# Substitutions in a nanobody designed against a thiamine-binding domain protein

The target was a thiamine-binding protein domain-containing protein from Actinomycetota.

Target sequence: MPSYRVRMVIGLVHAGVDPADVLPQAVAAGRARTAVESGQVDLVRGLPCVTVRFEAADDLEAARVGRAVVERVDELAVVETSRITRRTGNRWSPMRA

Starting nanobody, numbered sequentially along the chain: QVQLQESGGGLVQAGGSLRLSCAASERISNPLLMGWFRQGPGKEREFAAAILLLADTAYYADSVKGRFTISRDNDKNTVYLQMNSLKPDDTAVYYCAARRYFRGGYVSDPDDYDYWGQGTQVTVSS

Predicted structure:
């Protein structure tokens, strides 16, 4: 199955939410729908990013999985931006949809 | 209003240890980054350490790596700075700082932090 990732730039964490819960909940939302390969938090160009890597049959399914992940994270924190990409060889490319 | 409260400063002999604490008030709810800066006599304020609370990832200035450890209290918005193998050059006022969100920048840039404590003095005698 093709590999995809959803990357979310995180803003404020909502009141009452522990920041350390954001990544586990993002991973759980992905796992409710498909195989999640990994999850990580890092600074990308100085911006805090939550990234979930997952399998999907095609771009349409990947968009549905990515939306579910983003919606779950948005309940916990402000998602400033989000982007889903598909692995092509050693690169991550935009989806056609 | 005091939004960050430092404690744990004091006088210590070279080679000794201190642990600083910084408690964030409930009004700073859920900071993304907390850290420590220090200002020695006649010097500019400089970065010491920070922790990214989304993943407990720690960042250190080269001058303190291996000697200082930053950590967080899992149940509270409190961070600790464990300072071991202290040197006279570590003498400074240590300031806690917090950032609720990012607009870019670096963890080491004091201009990117929104909240600051009043500082606690650490003095390391030779």
């Amino acid at each position: 199955m093709p590999s995809y990732r959803v990357r979310m730039v995180i803003g404020l964490v909502h009141a009452g939410v522990d920041p350390a819960d954001v990544l586990p909940q993002a991973v759980a939302a992905g796992r409710a729908r498909t195989a999640v390969e990994s999850g990580q938090v890092d600074l990308v160009r100085g911006l805090p990013c939550v990234t979930v890597r997952f399998e999907a049959a095609d771009d349409l399914e990947a968009a549905r999985v990515g939306r579910a992940v983003v919606e779950r994270v948005d309940e916990l924190a402000v998602v400033e931006t989000s982007r889903i990409t598909r692995r092509t060889g050693n690169r991550w490319s935009p989806m056609r949809a | 209003q005091v939004q960050l409260q430092e404690s744990g400063g004091g006088l210590v002999q070279a080679g000794g240890s201190l642990r600083l604490s910084c408690a964030a008030s409930e009004r700073i709810s859920n900071p993304l980054l907390m850290g420590w800066f220090r200002q020695g006599p006649g010097k500019e304020r400089e970065f010491a350490a920070a922790i990214l609370l989304l993943a407990d990832t720690a960042y250190y200035a080269d001058s303190v790596k291996g000697r200082f450890t930053i950590s967080r209290d899992n149940d509270k918005n409190t961070v600790y700075l464990q300072m071991n193998s202290l040197k006279p050059d570590d003498t400074a006022v240590y300031y806690c700082a917090a950032r609720r969100y990012f607009r870019g920048g670096y963890v080491s840039d004091p201009d990117d932090y929104d909240y600051w404590g009043q500082g606690t003095q650490v003095t390391v005698s030779s």

Every structure and outcome here was computed, not measured.

1. The first variant carried G104L in the binder's CDR3, where Gly104 had brushed the target's Arg45, Gly46 and Leu47. Predicted affinity for the target worsened. No reliable binding pose emerged, perhaps because the site needed glycine's small size or flexible backbone. The starting design remained the template for the next variant.

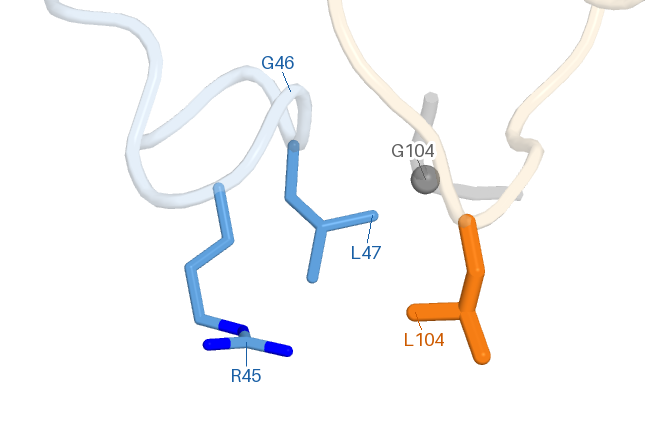
G104L beside the target's Arg45, Gly46 and Leu47, with the old side chain in gray, the new one in orange and target residues in blue. Here and below, any dashes link polar atoms that lie close in one sampled model; the text counts only contacts that most of the models share.

2. L54A/F102H/G104W spanned two loops. Leu54 in CDR2 had rested against the target's Ile10, Pro19, Val22 and Val41, Phe102 in CDR3 against Leu43, Leu47 and Pro48, and Gly104 lightly against residues 45–47. The result was likely a poorer binder than the template, and its placement was uncertain. Weakened hydrophobic packing or tryptophan's bulk could each have been responsible.

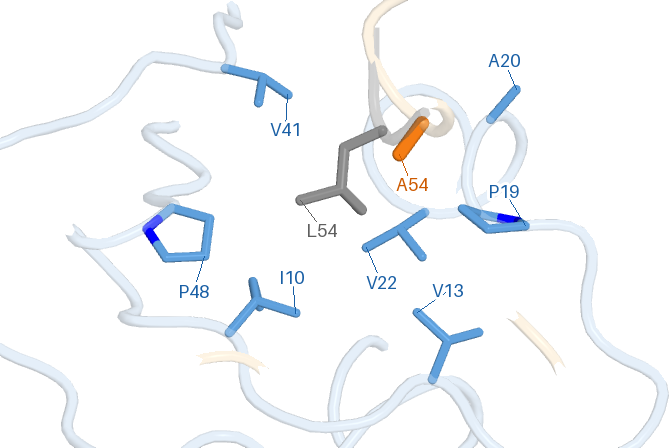
L54A overlaid on the earlier pose, with target residues including Ile10, Pro19, Val22 and Val41.

3. R100D reversed a charge in CDR3, where Arg100 had lain against the target's Leu12. In this variant, predicted recognition was poorer than in the template, with no dependable pose. A short, negatively charged side chain was plausibly a bad neighbor for leucine.

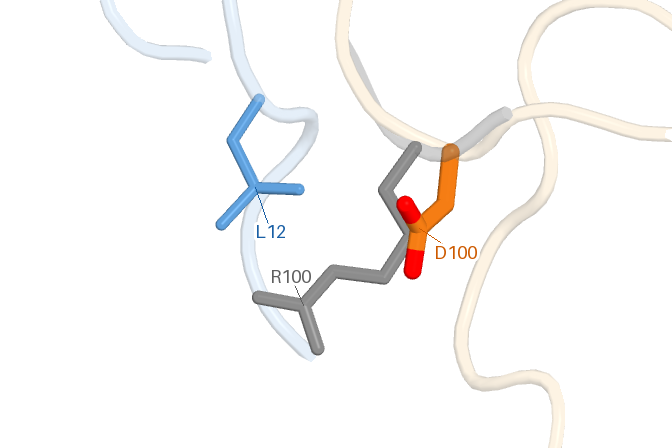
R100D near the target's Leu12.

4. D112E lengthened an acidic CDR3 side chain by one carbon. Asp112 had made no lasting contact with the target. Modelled recognition was far better, and the variant became the template. Glu112 made no lasting contact either, so the interface did not explain the gain, though an effect on the loop's shape was possible.

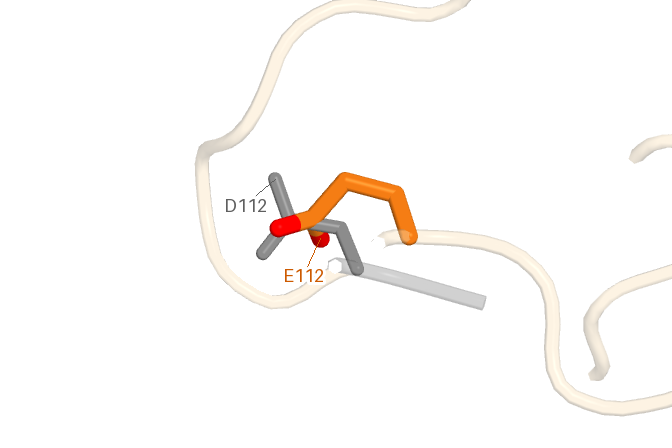
D112E, with no target residue close enough to draw.

5. Y101R replaced the CDR3 tyrosine that had leaned on the target's Leu12. Predicted binding deteriorated sharply against the template, and the complex could not be placed with confidence. Losing the ring's packing may have been costly in this version of the binder.

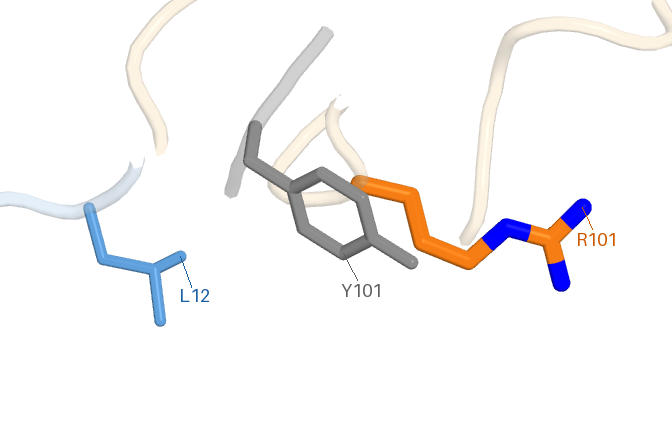
Y101R near the target's Leu12.

6. P31A altered CDR1, where Pro31 had grazed the target's Pro19. Predicted affinity improved, and this variant became the template. Ala31 grazed Pro19 too, but other contacts shifted. The binder's Asn30 traded its hydrogen bond to the target's His14 backbone for one to the Val13 backbone, and Arg100 eased away from the target's Leu12. Removing proline's constraint may have let CDR1 settle differently.

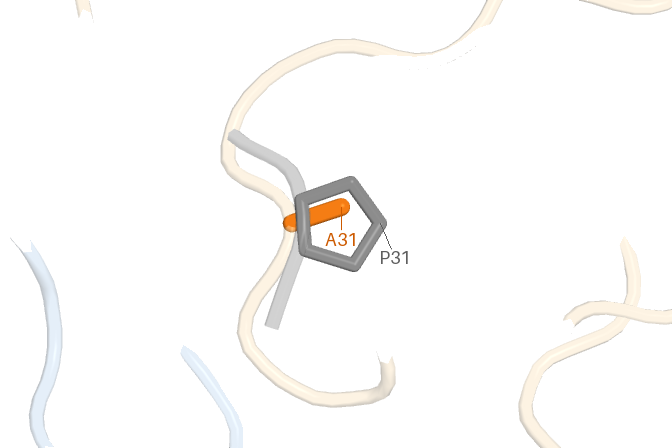
P31A, with no target residue close enough to draw.

7. L52S put a small polar residue in CDR2, where Leu52 had nestled against the target's Leu43. This was likely a far poorer binder than the template, and it had no convincing pose. Serine probably could not replace the hydrophobic contact between the leucines.

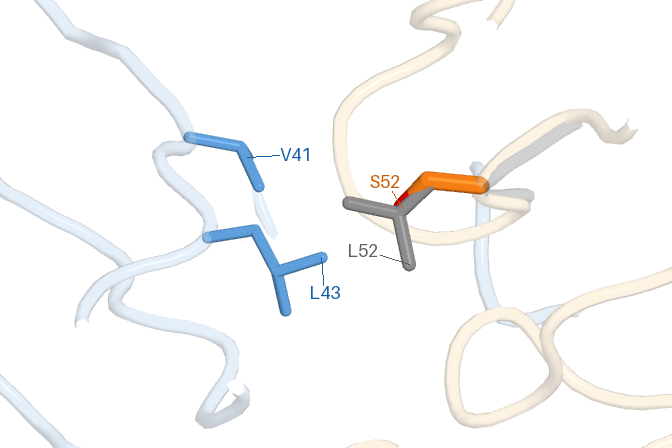
L52S overlaid on the earlier pose, with the target's Val41 and Leu43.

8. Y101R came up again, now alongside Ala31 and Glu112. Here Tyr101 had covered the target's Gly11 and Leu12. Predicted recognition was poorer than in the template. This time there was a pose to inspect: Arg101 kept the Gly11 contact and formed a salt bridge with the target's Glu80, but gave up Leu12. In this setting, the charge pair apparently did not make up for the lost ring.

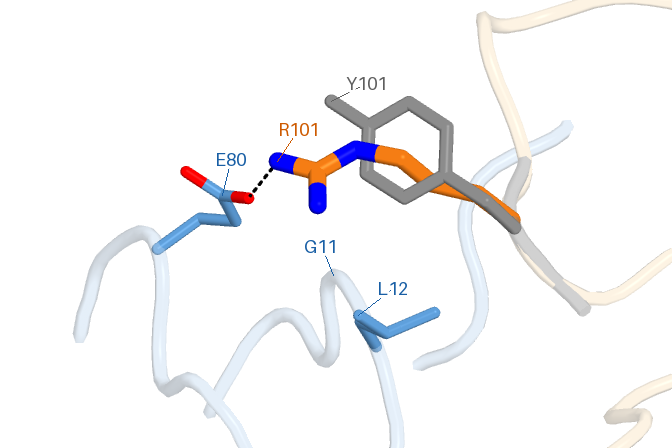
Y101R with the target's Gly11, Leu12 and Glu80.

9. R103D reversed another CDR3 charge, at an arginine that had only skimmed the target's Leu47. Modelled recognition was far poorer, with no trustworthy pose. So light a contact hardly explained the loss. Aspartate may have disturbed the loop or been repelled by acidic target residues such as Glu80.

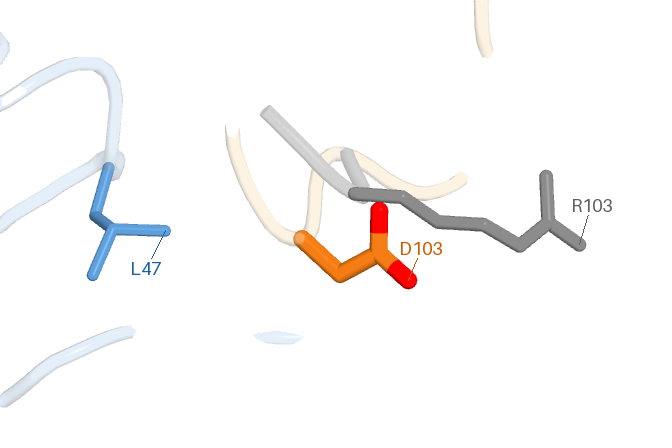
R103D beside the target's Leu47.

10. L32I/Y59I/F102W touched every CDR. Leu32 had sat against the target's Val13 and Pro19, Tyr59 against Leu43, and Phe102 against Leu43 and Pro48. Predicted binding fell steeply from the template's, and the pose was unresolved. The new residues were all hydrophobic, which suggested that shape mattered too, although no single substitution could be blamed.

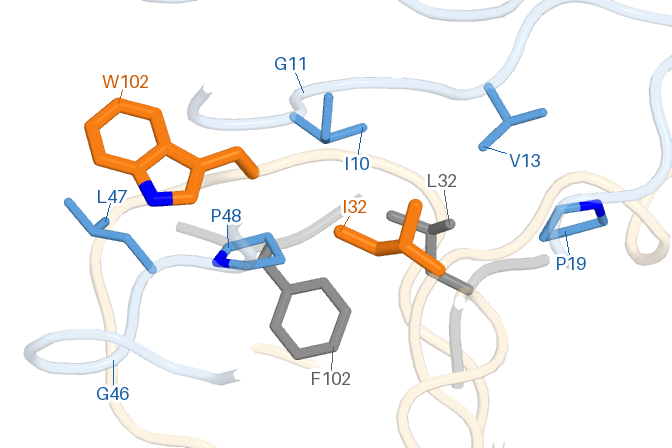
F102W and L32I, with target residues including Val13, Pro19, Leu47 and Pro48.

11. A31P/L32F/R100H restored the CDR1 proline, enlarged its neighbor and put histidine in CDR3. Ala31 had lightly touched the target's Pro19, Leu32 had pressed on Val13 and Pro19, and Arg100 had just reached Leu12. Predicted affinity worsened greatly, and no reliable pose remained. Undoing P31A probably contributed, but the other substitutions may also have hurt.

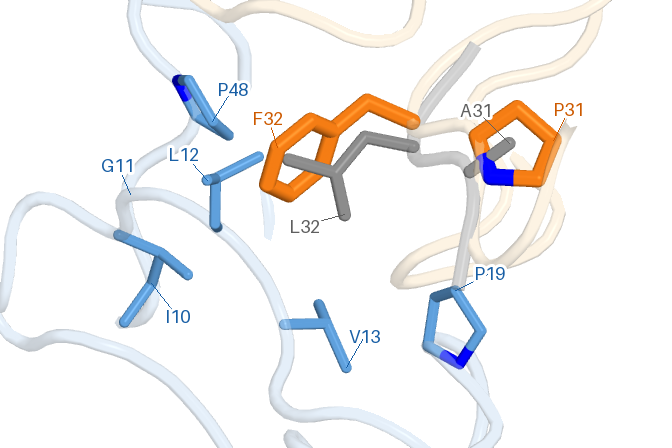
L32F and A31P, with target residues including Val13 and Pro19.

12. S29Y/L54Y/Y101K again spanned the CDRs. Ser29 had been in faint contact with the target's Val17 and Pro19, Leu54 had fitted among Pro19, Val22, Val41 and Pro48, and Tyr101 had covered Gly11 and Leu12. The variant was likely a much poorer binder than the template, and its position was uncertain. Tyrosine may have crowded the Leu54 site, though the effects could not be separated.

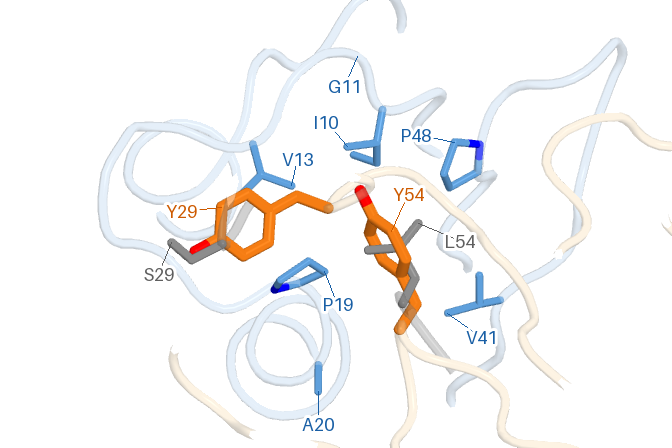
L54Y and S29Y, with target residues including Val13, Pro19 and Val41.

13. A55M lengthened a CDR2 side chain that had sat against the target's Val41. Predicted recognition was far poorer than in the template, with no credible pose. Alanine already reached the target, so there was probably little room for methionine.

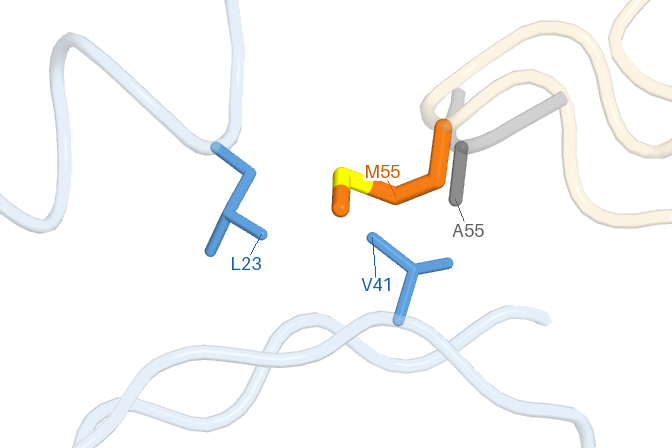
A55M beside the target's Leu23 and Val41.

14. R99I/R100L/Y101R rewrote a stretch of CDR3. Arg99 had made no steady target contact, Arg100 had brushed the target's Leu12, and Tyr101 had covered Gly11 and Leu12. Modelled recognition was better, and the variant became the template. Ile99 made no steady contact, Leu100 brushed Leu12, and Arg101 lay against Gly11 and formed a salt bridge with Glu80. Y101R alone had made the same contacts on the same template yet fared worse, so the difference lay in R99I, R100L or both. Removing the neighboring positive charges may have eased repulsion around Arg101.

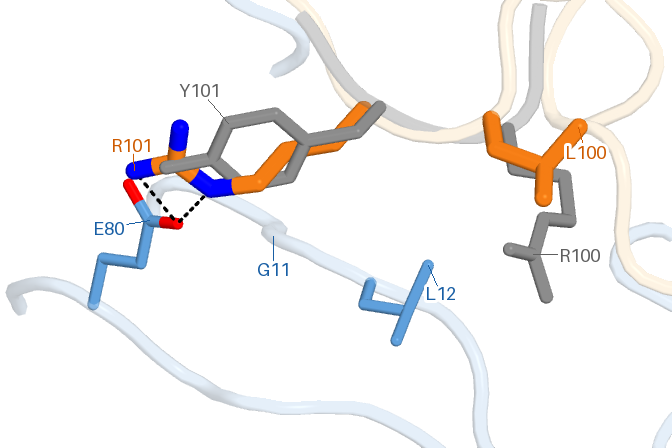
Y101R and R100L with the target's Gly11, Leu12 and Glu80.

15. F102D placed an acid in CDR3, where Phe102 had rested on the target's Leu43, Leu47 and Pro48. Predicted binding deteriorated severely against the template, and no dependable pose was found. Aspartate likely removed the ring's packing and forced a charge onto a hydrophobic patch.

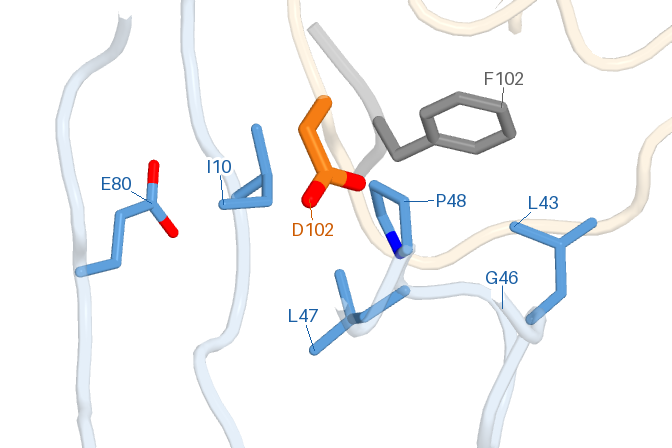
F102D overlaid on the earlier pose, with target residues including Leu43, Leu47, Pro48 and Glu80.

16. G105R added a long, charged side chain to CDR3, where Gly105 had grazed the target's Gly46. Predicted affinity was about the same, and the template was kept. Arg105 also only grazed Gly46, suggesting that the site had room for it but offered no useful partner.

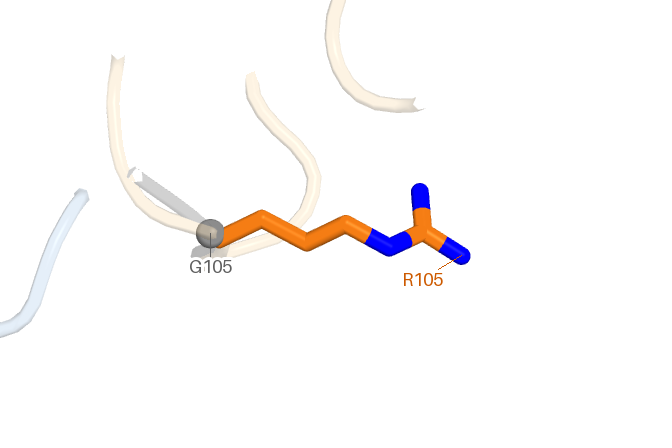
G105R, with no target residue close enough to draw.

The best design overall was variant 14, which carried P31A/R99I/R100L/Y101R/D112E. It had a confidently modelled interface and was predicted to bind far better than the starting nanobody.

Final sequence: QVQLQESGGGLVQAGGSLRLSCAASERISNALLMGWFRQGPGKEREFAAAILLLADTAYYADSVKGRFTISRDNDKNTVYLQMNSLKPDDTAVYYCAAILRFRGGYVSDPDEYDYWGQGTQVTVSS

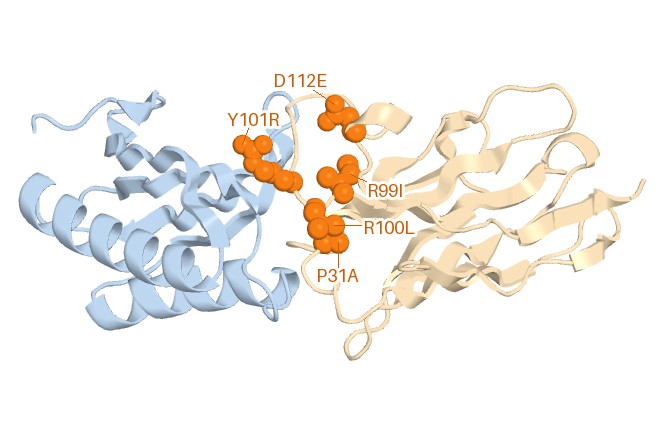
The final complex, with the target in pale blue, the binder in pale orange and side chains that differ from the start as orange spheres.

For this target, the predictions favored a largely hydrophobic interface with closely matched shapes. In CDR2, Leu52 and Tyr59 met the target's Leu43, Leu53 met Pro19, Leu54 fitted among Pro19, Val22 and Val41, and the small Ala55 sat against Val41. In CDR3, Phe102 covered the target's Leu43, Leu47 and Pro48, while in CDR1, Leu32 rested on Val13.

Polar contacts completed the modelled interface. The binder's Asn30 hydrogen-bonded to the target's Val13 backbone, framework Arg72 paired with Asp18, and Arg101 paired with Glu80. Arginine at 101 was favored only alongside Ile99 and Leu100. Alanine at binder position 31 and glutamate at 112 were also preferred, despite little or no target contact.

The predictions disfavored aspartate at binder positions 100, 102 and 103, serine at 52, and added bulk at 55 or 104. Replacements for Leu32, Leu54 and Tyr59 also fared badly, but were tried only in combinations, so the case for keeping those residues was less certain.